# Editing a minibinder against a Streptomyces TetR/AcrR regulator

The target is a TetR/AcrR family transcriptional regulator from an unclassified Streptomyces.

Target sequence: MPTARESLLDAAHEAVSTRPWTGVRMVELAASAGVSRQTLYNEFGNKDGLGRALVHHRVEGFLRGAAAVAAQAVRGGADPPTGLAVAAGWMLRTIGGEPIVRCALTGCWTGRMPPAARGEPGTPQELADELLRRLVAALAADAARAELLHLACDAGLRLALSYVVVPVPGAEDEACTRIHDVTRALL

Starting binder sequence: MRRPKLEITEETIEAARQWVREAAAAGGGSESEEEVEEALKQIELFLRLAGYSAEEIREIIEEVLSS

Predicted starting complex, target first:
């Protein structure tokens, strides 16, 4: 059963998927989440606080989600290029429902999304570096292995991020195969 | 060009079943169906990169779902 906080963040995410953040009202979100307005204010303070929490929540969820997919693939027997490609596939399928994550990865925060807080969620470069760190940690058996994988995974991830930002509709499987092949070739 | 086929063990099949079960538990109701569908897409890509044909992947997925 989701917490009040989770329900409110889910409602806010749904709202920004269909309309601009400026048109989202706190009373409507509380109603959609099935919680009182007092609960909403207790959790987030105000709309700016909710917006900051939403941005953090979606970005962290995307970073954690990608690493979790890589880790699951490794448990299933995948080697690192395969695990990276499987995680990339998840990212490509997921990004269409993540307008906030797209803004974070591109640095283009204009228009319809909650404003980014100072220093959060970080620059696109910082987020790509953090994503790389988490993916290598998920794919490598130990620190020595992580060092050996870093260059190859960086190249594969950068290619994956190009497809996240500039999609290739109808060719996602080919993109993942290319990511796999590029990563493997560098090992 | 033909890819080398990786060996799929009973441990690999059981791990895939666990992957699906975890996805189903995490989703809850209709969200469970979406999470399972995503897990199956991940497994399908894994198997394709492991060198299995579309027909072989279908058969393996059916086995994964049979439990």

Every structure and outcome here is a computed prediction, with nothing measured at the bench.

## Glu34 to Lys

In the presence of Glu34 to Lys, predicted binding appears enhanced relative to the starting design. This position in the binder's second helix makes no persistent contact with the target as either residue, so the contacts do not explain the gain. Reversing the charge might alter the binder's own helix or its longer-range electrostatics. The mutant becomes the baseline.

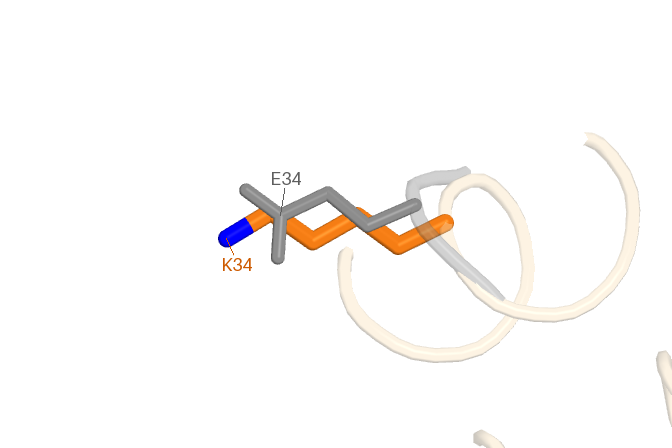
Glu34 to Lys, with the old side chain in gray and the new one in orange; target residues, blue in these close-ups, are too distant to be drawn here. Dashes in these pictures mark polar contacts in a single prediction; the text counts only contacts that most of the models share.

## Ala50 to Glu

I'd call Ala50 to Glu a winner for predicted binding. Alanine at this second-helix position has no lasting contact with the target, while the longer glutamate just grazes the target's Thr82. So faint a contact is a thin explanation, and the cause may lie elsewhere. The edit joins Lys34 in the baseline.

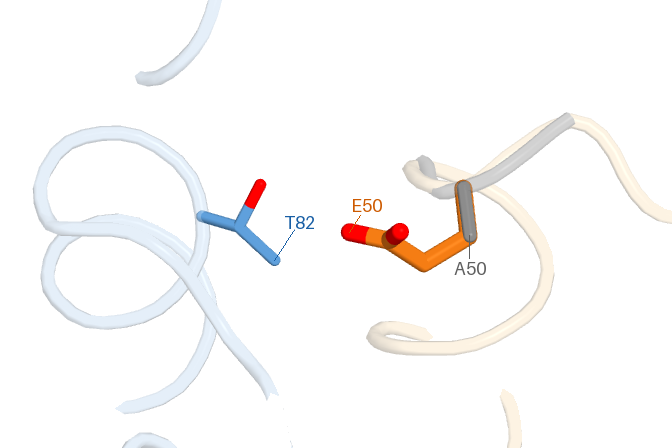
Ala50 to Glu, shown with the target's Thr82.

## Arg3 to Ala, Glu22 to Val, Glu38 to Asp and Leu45 to Ile

Here's the takeaway for these four edits together: predicted binding deteriorates sharply. The mutant cannot be placed reliably on the target, so only the old contacts can guide us.

In the baseline, the binder's Arg3, in a loop, forms a salt bridge with the target's Asp79, though it also lies near the like-charged Arg184. Glu22, in the first helix, pairs with the target's Arg75. In the second helix, Glu38 rests against the target's Trp90 and pairs with Arg93, while Leu45 lies against Val86 and Cys176.

Alanine and valine cannot form salt bridges, aspartate shortens the reach of the acid, and isoleucine branches closer to the backbone than leucine. Any of these could contribute, and the mutant does not separate them. None is kept.

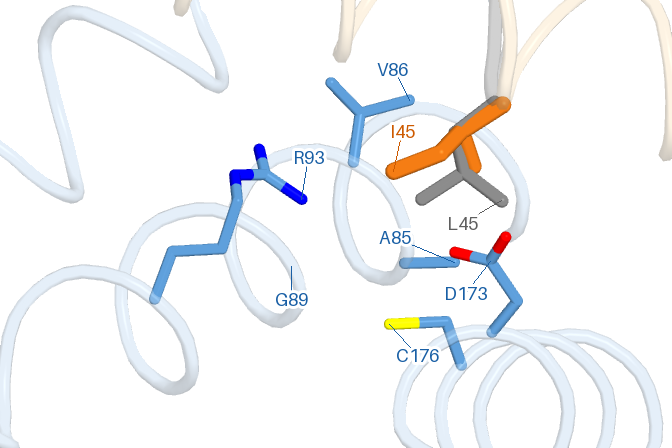
Leu45 to Ile, overlaid on the baseline pose, with the target's Ala85, Val86, Gly89, Arg93, Asp173 and Cys176.

## Glu38 to Leu

The Glu38 to Leu mutant falls far short of the baseline in predicted binding, and its position on the target is uncertain. Leucine could in principle cover the target's Trp90, but it cannot replace the salt bridge to Arg93. This suggests that the charge of the binder's Glu38 matters, although it does not show that aspartate caused the previous loss. Glu38 stays.

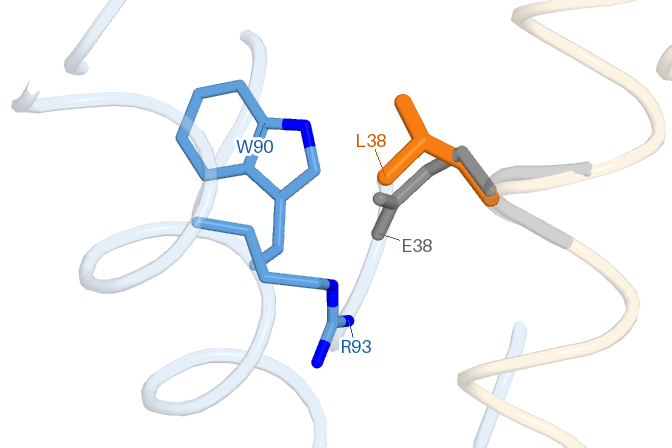
Glu38 to Leu, overlaid on the baseline pose, with the target's Trp90 and Arg93.

## Phe46 to Tyr

With Phe46 to Tyr in place, predicted binding appears essentially unaffected. Both rings, projecting from the binder's second helix, sit against the target's loop residues Gly77 and Ala78 and the helical Thr82. The added hydroxyl seems to be accommodated without finding a useful partner. The baseline keeps Phe46.

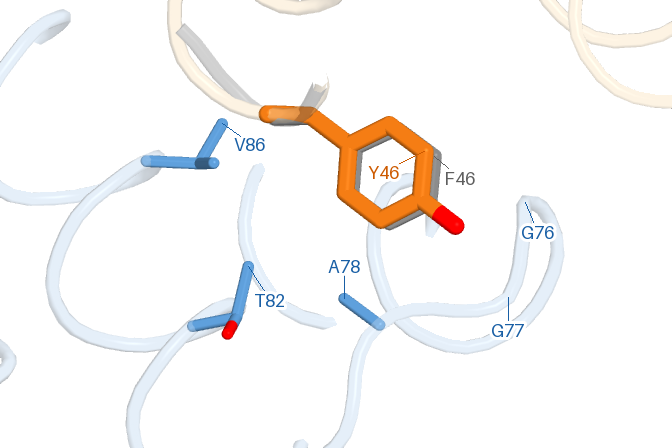
Phe46 to Tyr, shown with the target's Gly76, Gly77, Ala78, Thr82 and Val86.

## Arg48 to Leu

I'd call Arg48 to Leu a heavy loser for predicted binding. In the baseline, this second-helix arginine lies against the target's Asp173 and forms a salt bridge with it. Leucine is shorter and uncharged, and would leave that acid without its partner. This may be why the mutant finds no dependable binding arrangement. The edit is dropped.

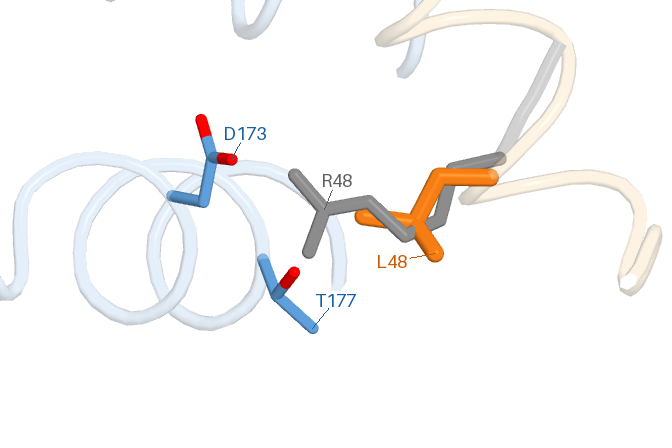
Arg48 to Leu, overlaid on the baseline pose, with the target's Asp173 and Thr177.

## Lys41 to Trp

Here's the takeaway for Lys41 to Trp: modelled binding deteriorates severely. The binder's Lys41, also in the second helix, lies alongside the target's Arg93. Both are positive, so the contact presumably depends on the lysine's slim, flexible chain. A rigid indole may crowd this spot, but the mutant's placement is too uncertain to confirm that. Lys41 stays.

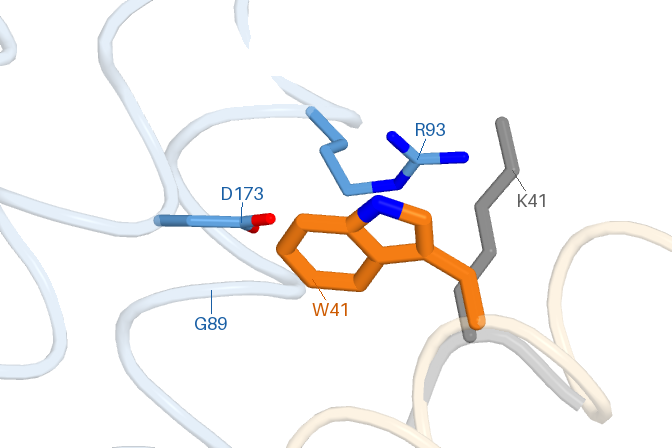
Lys41 to Trp, shown with the target's Gly89, Arg93 and Asp173.

## Leu49 to Asn

The Leu49 to Asn mutant underperforms the baseline by a wide margin in predicted binding. The binder's Leu49, late in the second helix, nestles against the target's Thr82 and His180. Asparagine is smaller, polar and less favorable in a helix, so it probably fills this space poorly. No trustworthy complex emerges, and the edit is discarded.

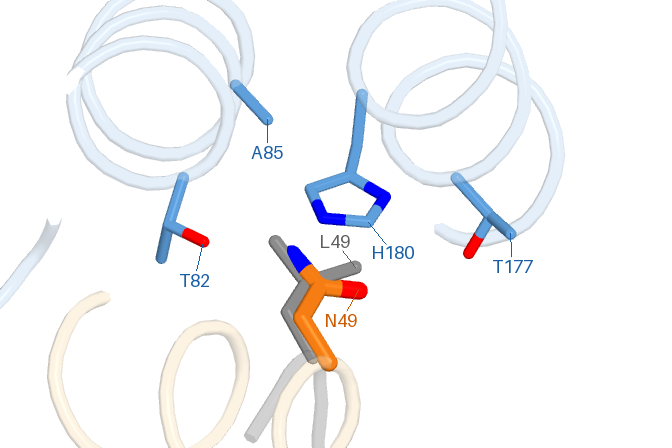
Leu49 to Asn, overlaid on the baseline pose, with the target's Thr82, Ala85, Thr177 and His180.

## Leu49 to Gln

In the presence of Leu49 to Gln, predicted binding appears greatly diminished, again without a well-defined complex. Glutamine is longer than asparagine and better suited to a helix, yet it also fails to stand in for leucine. Together, the two mutants suggest that the surface by the target's Thr82 and His180 favors a nonpolar side chain, even though those residues have polar groups. Leu49 stays.

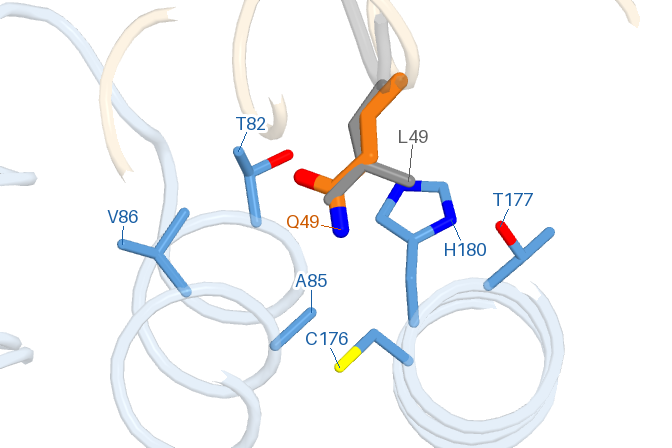
Leu49 to Gln, overlaid on the baseline pose, with the target's Thr82, Ala85, Val86, Cys176, Thr177 and His180.

## Arg48 to Val

I'd call Arg48 to Val a loser for predicted binding, and by a long way. As with leucine, the binder has no convincing placement. The two replacements differ in size and branching, but both remove the long, positive side chain that reaches the target's Asp173. Losing that pairing is the simplest shared explanation. Arg48 stays.

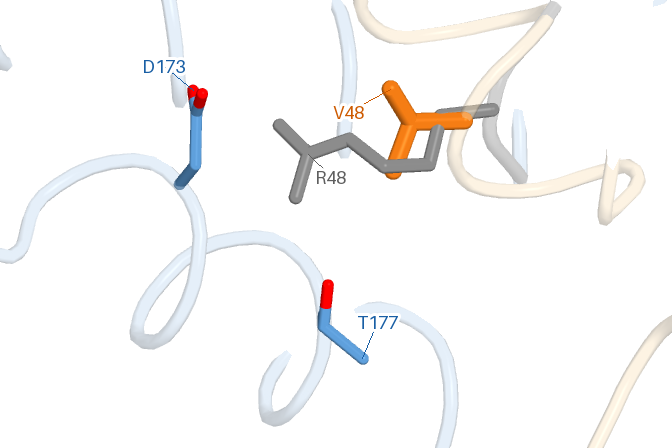
Arg48 to Val, overlaid on the baseline pose, with the target's Asp173 and Thr177.

## Thr12 to Asn, Ala16 to Phe, Gln42 to Ser and Phe46 to Gln

Here's the takeaway for this set of edits: predicted binding improves. In the binder's first helix, neither Thr12 nor Ala16 has a persistent target contact. Their replacements both reach the target's Gly76, Asn12 only lightly and Phe16 by laying its ring against it. Glycine has no side chain, which leaves backbone exposed for a flat ring to cover. The binder's unedited Trp19 meanwhile loses contact with Gly76 and gains it with Val69.

In the second helix, Gln42 lies against the target's Val69 and Val86, whereas Ser42 hydrogen-bonds to Arg93. Position 46 trades the phenylalanine's contacts with Gly77, Ala78 and Thr82 for glutamine's contacts with Ala73, Ala78 and Val86. Gln46 also hydrogen-bonds to the target's backbone at Ala73 and Gly76. An amide plausibly suits this spot, where a target helix ends and its backbone groups need partners.

No edit can take the credit alone, and all four enter the baseline.

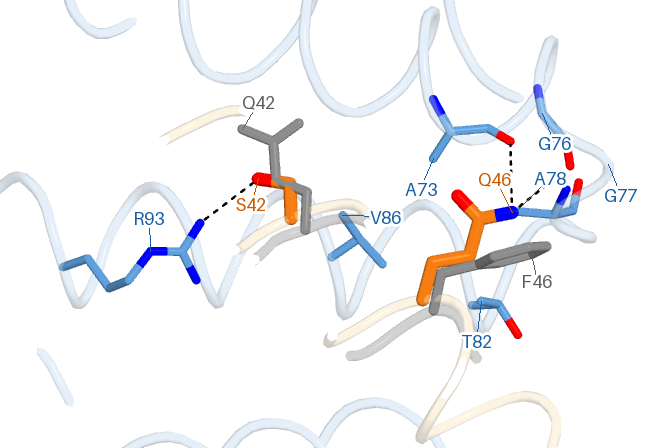
Phe46 to Gln and Gln42 to Ser, shown with the target's Ala73, Gly76, Gly77, Ala78, Thr82, Val86 and Arg93.

## Arg3 to Thr

The Arg3 to Thr mutant parallels the baseline in predicted binding. In the current baseline, the binder's Arg3 only brushes the target's Gly77. Threonine instead hydrogen-bonds to the target's Arg184, but a bond from a probably mobile loop may be worth little. The baseline keeps Arg3.

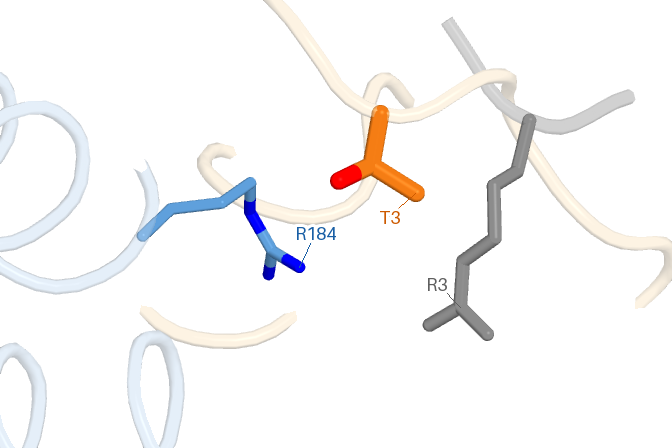
Arg3 to Thr, with the old binder overlaid on the new pose and the target's Arg184 drawn.

## Leu45 to His

In the presence of Leu45 to His, modelled binding appears about the same. The binder's Leu45 touches the target's Val86 and Cys176, and histidine retains only Cys176. The binder's nearby Leu49 gains contact with the target's Ala85, which may compensate. Position 45 can therefore accept a more polar ring in this background, but Leu45 stays.

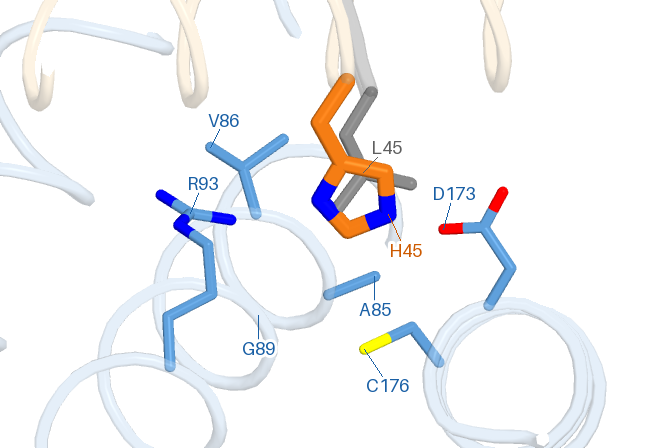
Leu45 to His, shown with the target's Ala85, Val86, Gly89, Arg93, Asp173 and Cys176.

## Glu22 to Arg

I'd call Glu22 to Arg neutral for predicted binding. Both side chains hydrogen-bond to the target's Gln72, but the salt bridge with Arg75 gives way to two positive charges close together. The binder's Ala15 also comes into contact with Arg75. Either that offsets the loss, or this salt bridge contributes little. The baseline keeps Glu22.

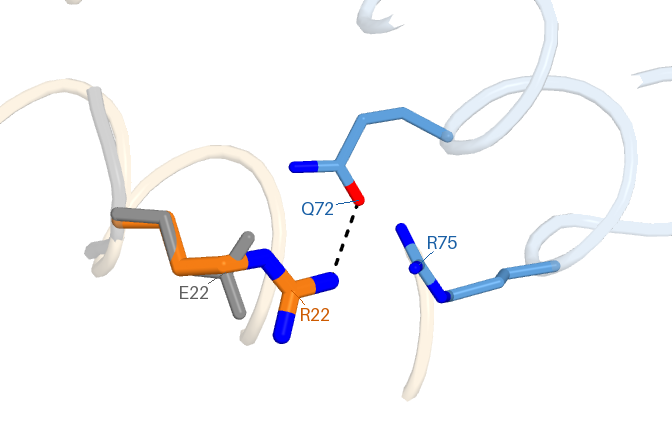
Glu22 to Arg, shown with the target's Gln72 and Arg75.

## Ser42 to Tyr

Here's the takeaway for Ser42 to Tyr: predicted binding deteriorates. Tyrosine presses against the target's Val86, Trp90 and Arg93, but serine's hydrogen bond to Arg93 disappears. So do the salt bridge from the binder's Glu38 to Arg93 and the contact from its Trp19 to Val69. The bulky ring seems to disrupt more than it adds. Ser42 stays.

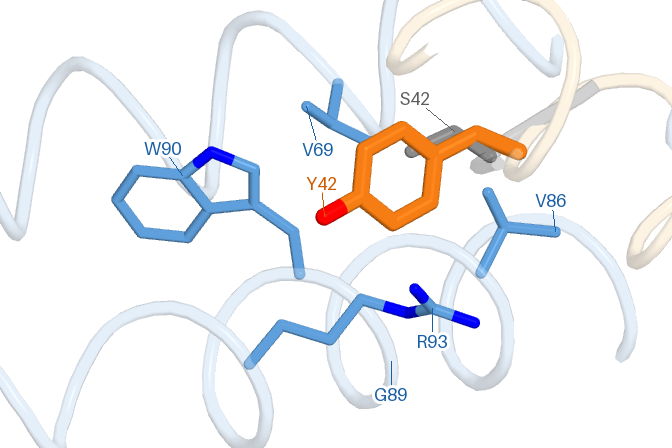
Ser42 to Tyr, shown with the target's Val69, Val86, Gly89, Trp90 and Arg93.

## The resulting design

The best design carries Thr12 to Asn, Ala16 to Phe, Glu34 to Lys, Gln42 to Ser, Phe46 to Gln and Ala50 to Glu. Its predicted binding is far better than that of the starting design, and its interface is modelled with confidence.

Final binder sequence: MRRPKLEITEENIEAFRQWVREAAAAGGGSESEKEVEEALKSIELQLRLEGYSAEEIREIIEEVLSS

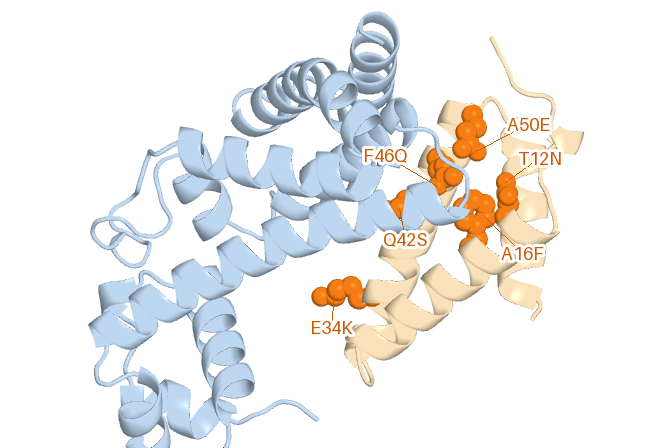
The whole final complex, with the target in pale blue, the binder in pale orange and side chains that differ from the start as orange spheres.

## What this target wants from a binder

The predictions favor an interface carried mainly by the binder's second helix. They call for an acid at position 38 to meet the target's Arg93, a long basic side chain at 48 to meet Asp173, and a nonpolar one at 49 against Thr82, Thr177 and His180. A slender lysine at 41 and a small hydrogen-bonding serine at 42 complete the surroundings of Arg93.

The favored design also has the binder's Gln46 bonding to the target's backbone, Phe16 covering Gly76, and Trp19 against Val69, Gln72 and Ala73, though their separate contributions are untested. Lys34 and Glu50 each improve predicted binding for reasons the contacts leave unclear. Positions 3, 22 and 45 show some latitude, accepting threonine, arginine and histidine respectively.

The predictions argue against nonpolar replacements at binder positions 38 and 48, polar amides at 49, and bulky aromatic rings at 41 and 42.